# Swapping residues in a nanobody against a DUF4314 protein

The target is a DUF4314 domain-containing protein from Clostridia.

Target sequence: MSIYDQKQVEQLRKRYPKGTRLCLDFMDEPGMPPGLQGTVAYIDDAGQIHMHWENGRSLALIPGEDSFHRVDGPANEVPKSEKAKKERSPQR

Starting nanobody, numbered sequentially along the chain: QVQLQESGGGLVQAGGSLRLSCAASRSLSGVQIWNWYRQPPGMQRELVATINSLGITNYADSVKGRFTISRDRARNTVYLQMNSLKPEDTGVYYCNAIVLDRSSGSSEEYWGQGTQVTVSS

Predicted starting complex, target first:
Amino acid sequence: MSIYDQKQVEQLRKRYPKGTRLCLDFMDEPGMPPGLQGTVAYIDDAGQIHMHWENGRSLALIPGEDSFHRVDGPANEVPKSEKAKKERSPQR
Amino acid sequence: QVQLQESGGGLVQAGGSLRLSCAASRSLSGVQIWNWYRQPPGMQRELVATINSLGITNYADSVKGRFTISRDRARNTVYLQMNSLKPEDTGVYYCNAIVLDRSSGSSEEYWGQGTQVTVSS
């Protein structure tokens, strides 16, 4: 049984590309307070939004169960890349 | 450990209505989807309705327009409203939840024990 179909997962990837900044409104997990910010790393095939949170954690978001919103600017906080690594268009 | 318990089944005349409930023993974090399945007599278990974490619902063709799945987060309960019931709807109805561990990406699957629905002609 598929949790989200492939079209839904692709829509999530379009809406939350790598580098998107999010602010947590609610997650029922210890150590994850409202107001915590983080950056989208990638969205997996099951529709989880994998994050780099500013508190150092990487817990994924589940759309619809967790509450969150975008914050200003998708600032390039993935360090370069470039320069070293890449830029891009930042996405995969 | 979460336990799921269905209720609301019983005997009903064709054309009647029933509302099934599935209560979780505690609030679940990480639920990706709730499902209702049914097993008619002598047949394999079949999916009846789903509601995912985004609130998107899907129904088997045989129940579209007659059944509605819904969720009450405050009561940790999922419902199946069954209207215009037919004898073909007879079977054991099971509640099912898929809960995703955000850290590992693995899912856990929880089932209730089932509730009998019998629709008489």

All structures and binding outcomes here are computed predictions rather than measurements.

## 1. p.Arg102His

Versus the starting nanobody, our initial working design, p.Arg102His is predicted to be a far weaker binder. Arg102, in the binder's CDR3 loop, rests against target Met27, hydrogen-bonds to the target's Ala60 backbone and forms a salt bridge with its Asp66. Histidine is shorter and mostly uncharged, so it probably cannot replace those interactions. The mutant has no reliably modelled binding position.

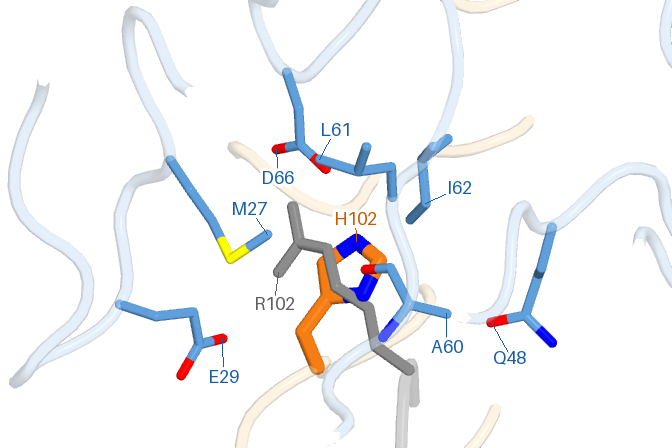
Close-up of p.Arg102His laid onto the working design's pose, with the old side chain gray, the new one orange and target residues, including Met27, Ala60 and Asp66, blue. Dashes in these pictures mark polar contacts in a single prediction; the text goes by what most predictions agree on, which may be fewer bonds.

## 2. p.Ile33Lys/p.Arg102Leu

With p.Ile33Lys/p.Arg102Leu, the nanobody is expected to grip the target far worse. One swap puts a charge where binder Ile33 met the hydrophobic target Ile3, and the other removes the charge that paired with target Asp66. Either could hurt, and no convincing complex emerges.

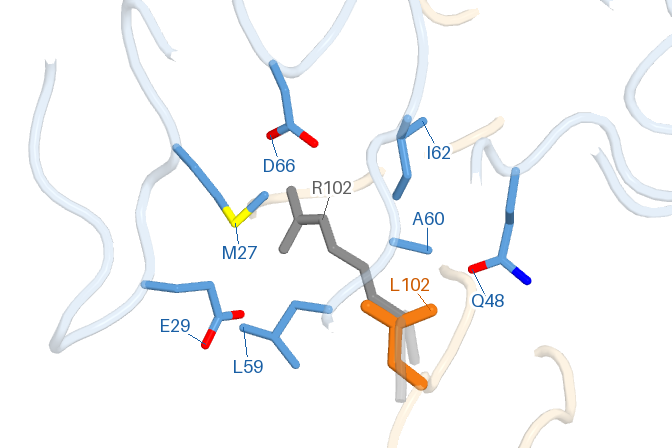
The p.Arg102Leu swap laid onto the working design's pose, near target Met27, Ala60 and Asp66.

## 3. p.Gly30Tyr

In the binder's CDR1 loop, p.Gly30Tyr strongly disfavors predicted binding. Binder Gly30 only grazes target Ile62, and with tyrosine the nanobody cannot be placed reliably. Glycine takes little room and allows unusual backbone angles, and this loop may need either property.

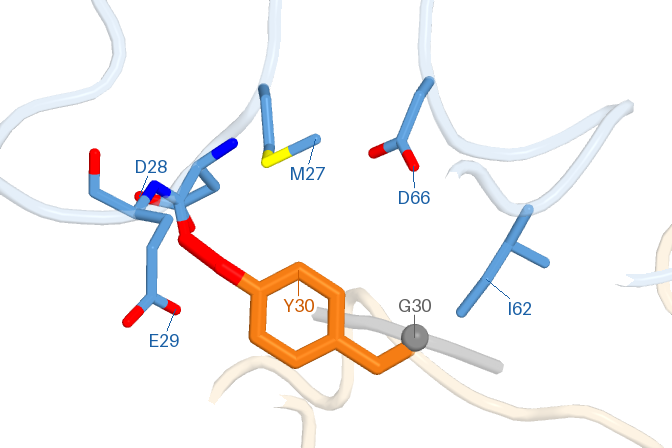
The p.Gly30Tyr swap with target Asp28, Ile62 and Asp66.

## 4. p.Ser27Gln

For p.Ser27Gln, predicted affinity is about flat. Serine and the longer glutamine both just brush target Asp28, suggesting that this binder position contributes little. The swap is not kept.

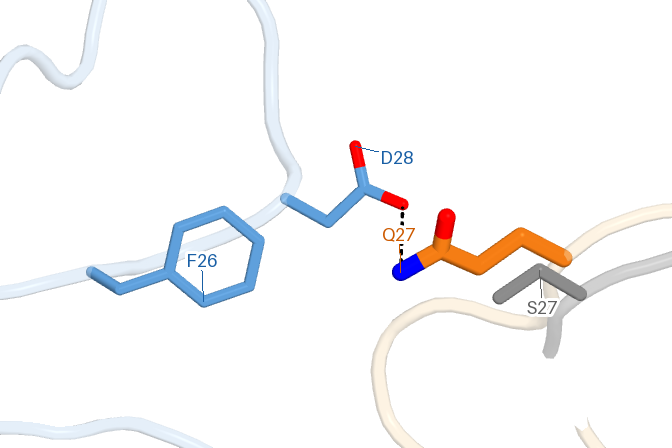
The p.Ser27Gln swap beside target Phe26 and Asp28.

## 5. p.Ser29Tyr

The computed affinity of p.Ser29Tyr declines relative to the working design. Binder Ser29 sits against target Asp28 and hydrogen-bonds to its backbone. Tyrosine also has a hydroxyl, but its ring probably holds it too far out for that bond. The mutant's placement is too uncertain to confirm this.

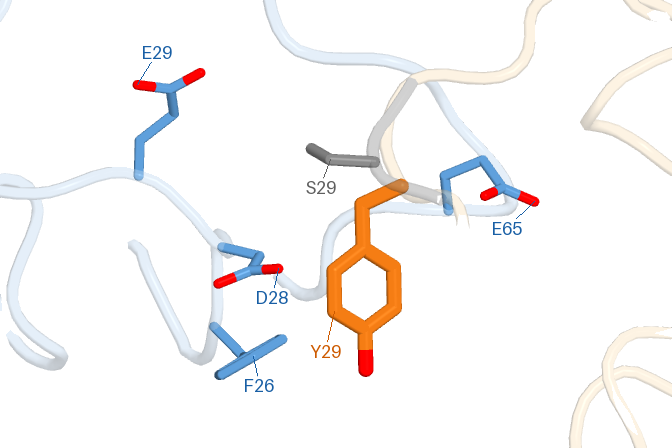
The p.Ser29Tyr swap with target Phe26, Asp28 and Glu29.

## 6. p.Gly30Tyr/p.Ser53Gly

Versus the working design, p.Gly30Tyr/p.Ser53Gly is predicted to bind much more weakly. Glycine removes the hydroxyl of Ser53, a residue in the binder's CDR2 that hydrogen-bonds to target Tyr4 and the target's Pro63 backbone. No dependable complex results, but p.Gly30Tyr is very damaging alone, so the cost of losing the serine is unknown.

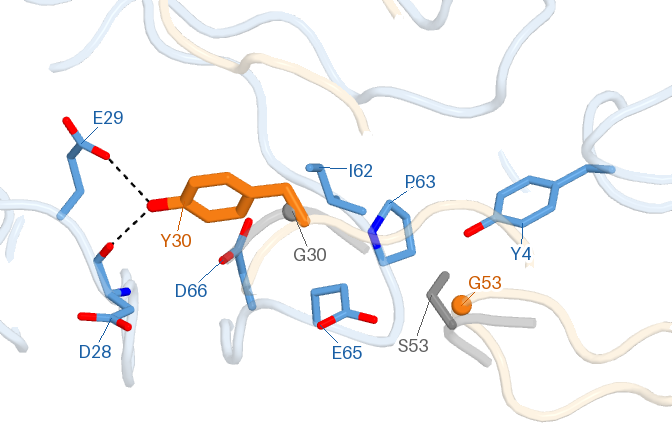
The p.Gly30Tyr/p.Ser53Gly swaps with target Tyr4, Ile62 and Pro63.

## 7. p.Gln32Trp/p.Leu54Tyr

With p.Gln32Trp/p.Leu54Tyr, the modelled grip on the target is worse. Binder Gln32 lies against target Ile3, while binder Leu54 nestles against target Tyr4 and Pro63. Larger aromatic side chains may crowd these spots, although the mutant's binding position is unresolved and neither swap can be singled out.

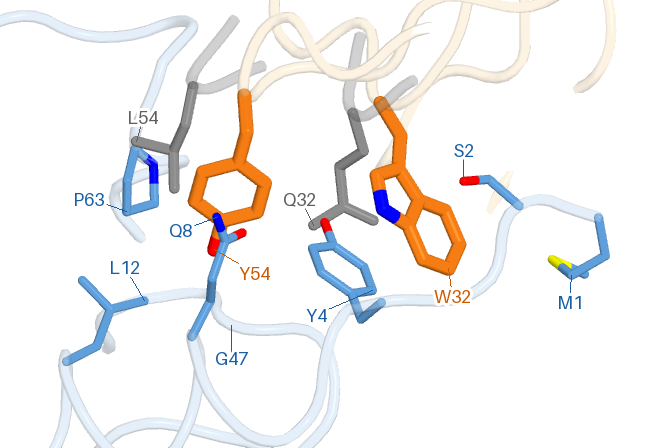
The p.Gln32Trp/p.Leu54Tyr swaps with target Met1, Tyr4 and Pro63.

## 8. p.Leu100Val

Within CDR3, p.Leu100Val has a roughly neutral influence on predicted binding. Binder Leu100 contacts target Gln48, and valine keeps that contact while adding target Ile62. Hydrogen bonds also appear from binder Asn52 to target Gln8, and between the backbones of binder Arg102 and target Ala60. The smaller hydrophobic residue seems tolerated, but the added contacts bring no clear gain, so leucine stays.

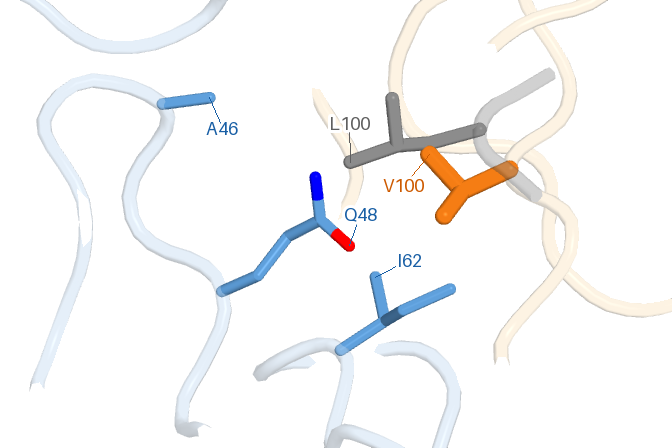
The p.Leu100Val swap with target Ala46, Gln48 and Ile62.

## 9. p.Gly30Ala/p.Arg102Gly

For p.Gly30Ala/p.Arg102Gly, predicted affinity is sharply down. The binder loses the arginine side chain that reached target Met27 and Asp66, gains a methyl group near target Ile62, and no longer settles into a clear position. Losing arginine could be enough to explain this, leaving open whether alanine fits at binder position 30.

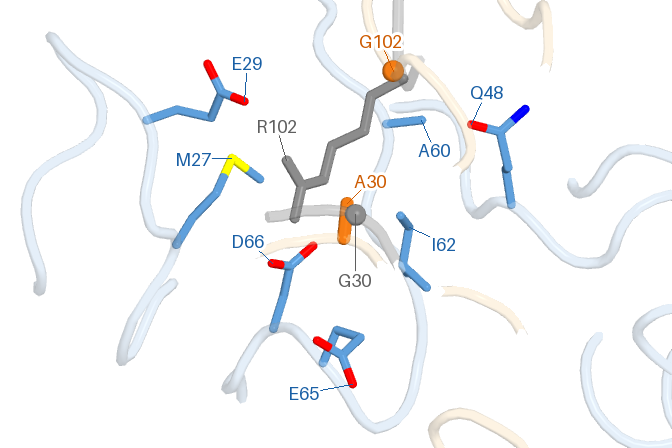
The p.Gly30Ala/p.Arg102Gly swaps laid onto the working design's pose, near target Met27, Ile62 and Asp66.

## 10. p.Gly30Tyr/p.Asp101Asn

The computed affinity of p.Gly30Tyr/p.Asp101Asn falls far below that of the working design. Binder Asp101 has no consistent target contact, and neutralizing it does not rescue the tyrosine introduced near target Ile62. As with p.Gly30Tyr alone, the complex is poorly defined.

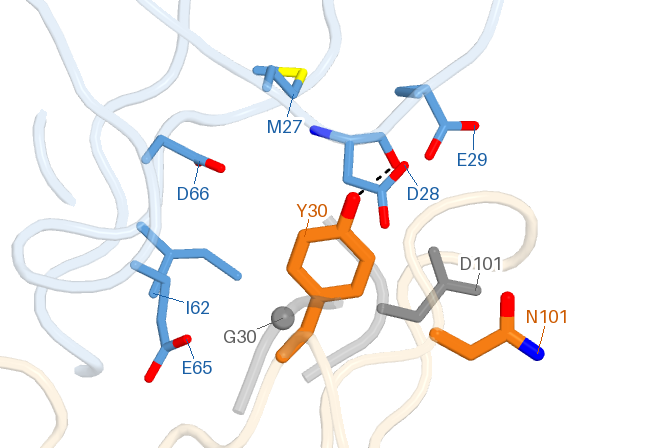
The p.Gly30Tyr/p.Asp101Asn swaps with target Asp28, Ile62 and Asp66.

## 11. p.Arg102Tyr

Versus the working design, p.Arg102Tyr is expected to be by far the weaker binder. Tyrosine offers bulk and a hydroxyl but cannot form a salt bridge with target Asp66, and the mutant has no trustworthy placement. Together with the histidine result, this suggests that the site needs arginine's reach and positive charge.

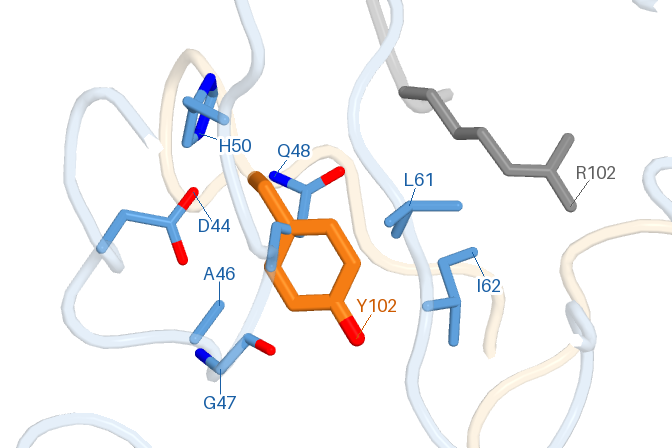
The p.Arg102Tyr swap laid onto the working design's pose, near target Gln48, His50 and Ile62.

## 12. p.Asn58Lys/p.Asp101Gly

With p.Asn58Lys/p.Asp101Gly, the nanobody is predicted to grip the target better. Neither original residue has a steady partner, and binder Lys58 and Gly101 only skim target Asp5 and Gln48, respectively. The larger change is in CDR1, where binder Val31 now settles against target Ile3, Tyr4 and Gln48. Meanwhile, binder Ser29 lets go of target Asp28, and binder Gln32 eases away from target Ile3.

Glycine may let the loops rearrange, and a more positive binder may suit this acidic surface, but the swaps' contributions cannot be separated. Both enter the working design.

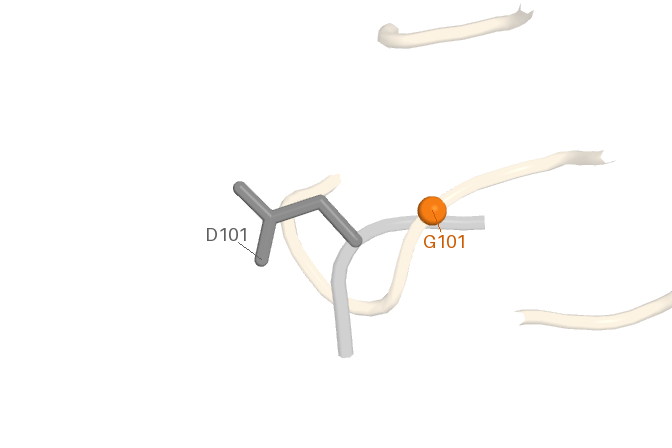
The p.Asp101Gly swap, with no target residue close enough to draw.

## 13. p.Gly30Arg

Within CDR1, p.Gly30Arg strongly disfavors modelled binding compared with the new working design. Where glycine lightly touched target Ile62 and Glu65, arginine lies against the target's Met27 and Ile62, hydrogen-bonds to its Ala60 backbone and forms a salt bridge with its Asp66.

The nanobody shifts, and its Ser29 and Ser53 gain hydrogen bonds, but its Val31 loses target Ile3, Tyr4 and Gln48. That loss may outweigh the gains, and the new arginine may also compete for the site used by binder Arg102. Glycine stays.

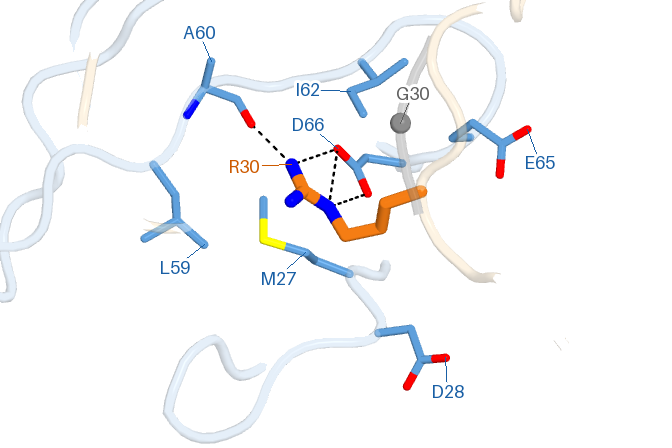
The p.Gly30Arg swap with target Met27, Ala60, Ile62 and Asp66.

## 14. p.Ile56Arg

For p.Ile56Arg, predicted affinity drops steeply. Arginine in CDR2 keeps isoleucine's contact with target Gln8 and adds a salt bridge to target Asp5. Binder Ser29 and Gln32 also gain contacts, yet binder Val31 again leaves target Ile3, Tyr4 and Gln48. The repeated pattern suggests that this packing matters more than an added salt bridge, and the swap is dropped.

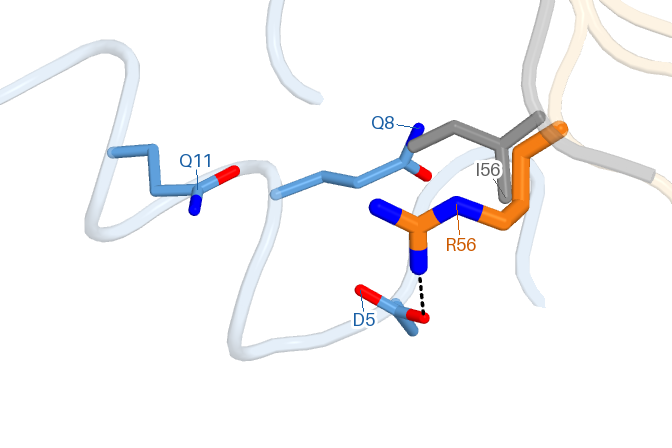
The p.Ile56Arg swap with target Asp5, Gln8 and Gln11.

## 15. p.Ile98Lys

The computed affinity of p.Ile98Lys improves over the working design. Isoleucine at this CDR3 position scarcely reaches target Ile3, whereas lysine lies against target Met1. Binder Leu100 also picks up target Met1, and binder Ser103 hydrogen-bonds to the target's Ala60 backbone. No new salt bridge appears, so the benefit may come from lysine's long, flexible chain and a small adjustment of the loop. The swap joins the working design.

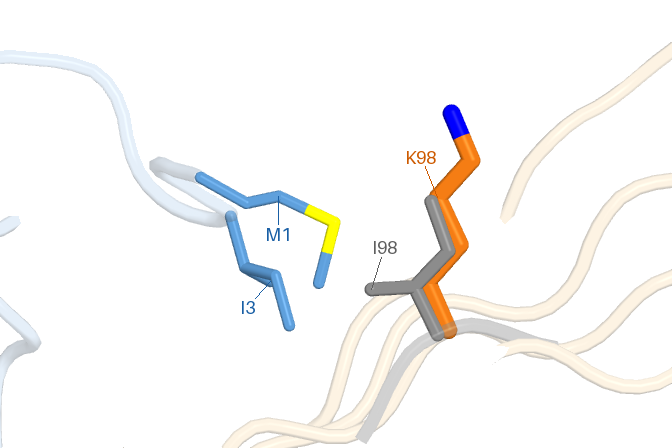
The p.Ile98Lys swap with target Met1 and Ile3.

## 16. p.Gln32Ser/p.Leu100Gly

Versus the working design, p.Gln32Ser/p.Leu100Gly is predicted to be a much weaker binder. Binder Gln32 only grazes target Ile3 and Glu65, but binder Leu100 covers target Met1 and Ile3. Removing that hydrophobic side chain and loosening CDR3 is a plausible cause, though neither swap is tested alone and the mutant cannot be placed with confidence. Neither is kept.

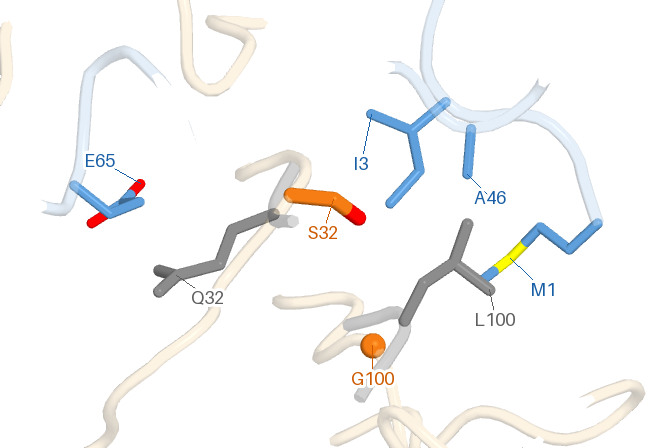
The p.Gln32Ser/p.Leu100Gly swaps laid onto the working design's pose, near target Met1, Ile3 and Glu65.

## What this target wants

The best design carries p.Asn58Lys/p.Ile98Lys/p.Asp101Gly. It is predicted to bind far better than the starting nanobody, with moderate confidence in the modelled interface.

Final sequence: QVQLQESGGGLVQAGGSLRLSCAASRSLSGVQIWNWYRQPPGMQRELVATINSLGITKYADSVKGRFTISRDRARNTVYLQMNSLKPEDTGVYYCNAKVLGRSSGSSEEYWGQGTQVTVSS

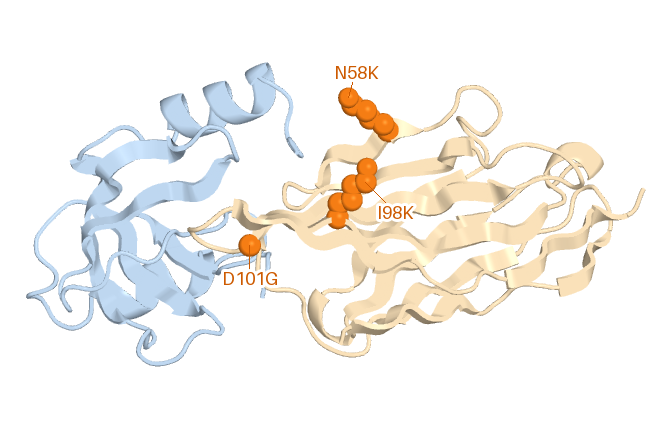
The whole final complex, with the target pale blue, the binder pale orange and the side chains that differ from the start as orange spheres.

The predictions favor arginine at binder position 102, where it pairs with the target's Glu29 and Asp66, bonds to its Ala60 backbone and lies along its Met27, Leu59 and Ile62. Framework Arg71 and Arg73 of the binder, never varied here, supply positive partners for target Glu65.

They also favor covering the target's N-terminal Met1, Ile3 and Tyr4 with hydrocarbon, provided by binder Val31, Ile33, Leu54, Leu100 and the stem of Lys98. Around these contacts, small polar binder residues Ser29, Asn52, Ser53 and Ser103 make hydrogen bonds. The binder does best keeping Gly30 and Ile56, with Lys58 and Gly101 supported only as a pair.

In the binder, the predictions argue against replacing Arg102, putting large side chains at position 30, or using tyrosine at 29. They also disfavor paired aromatics at 32 and 54, and trimming 32 and 100 together. A new salt bridge appears to be a poor trade when binder Val31 loses its place against the target.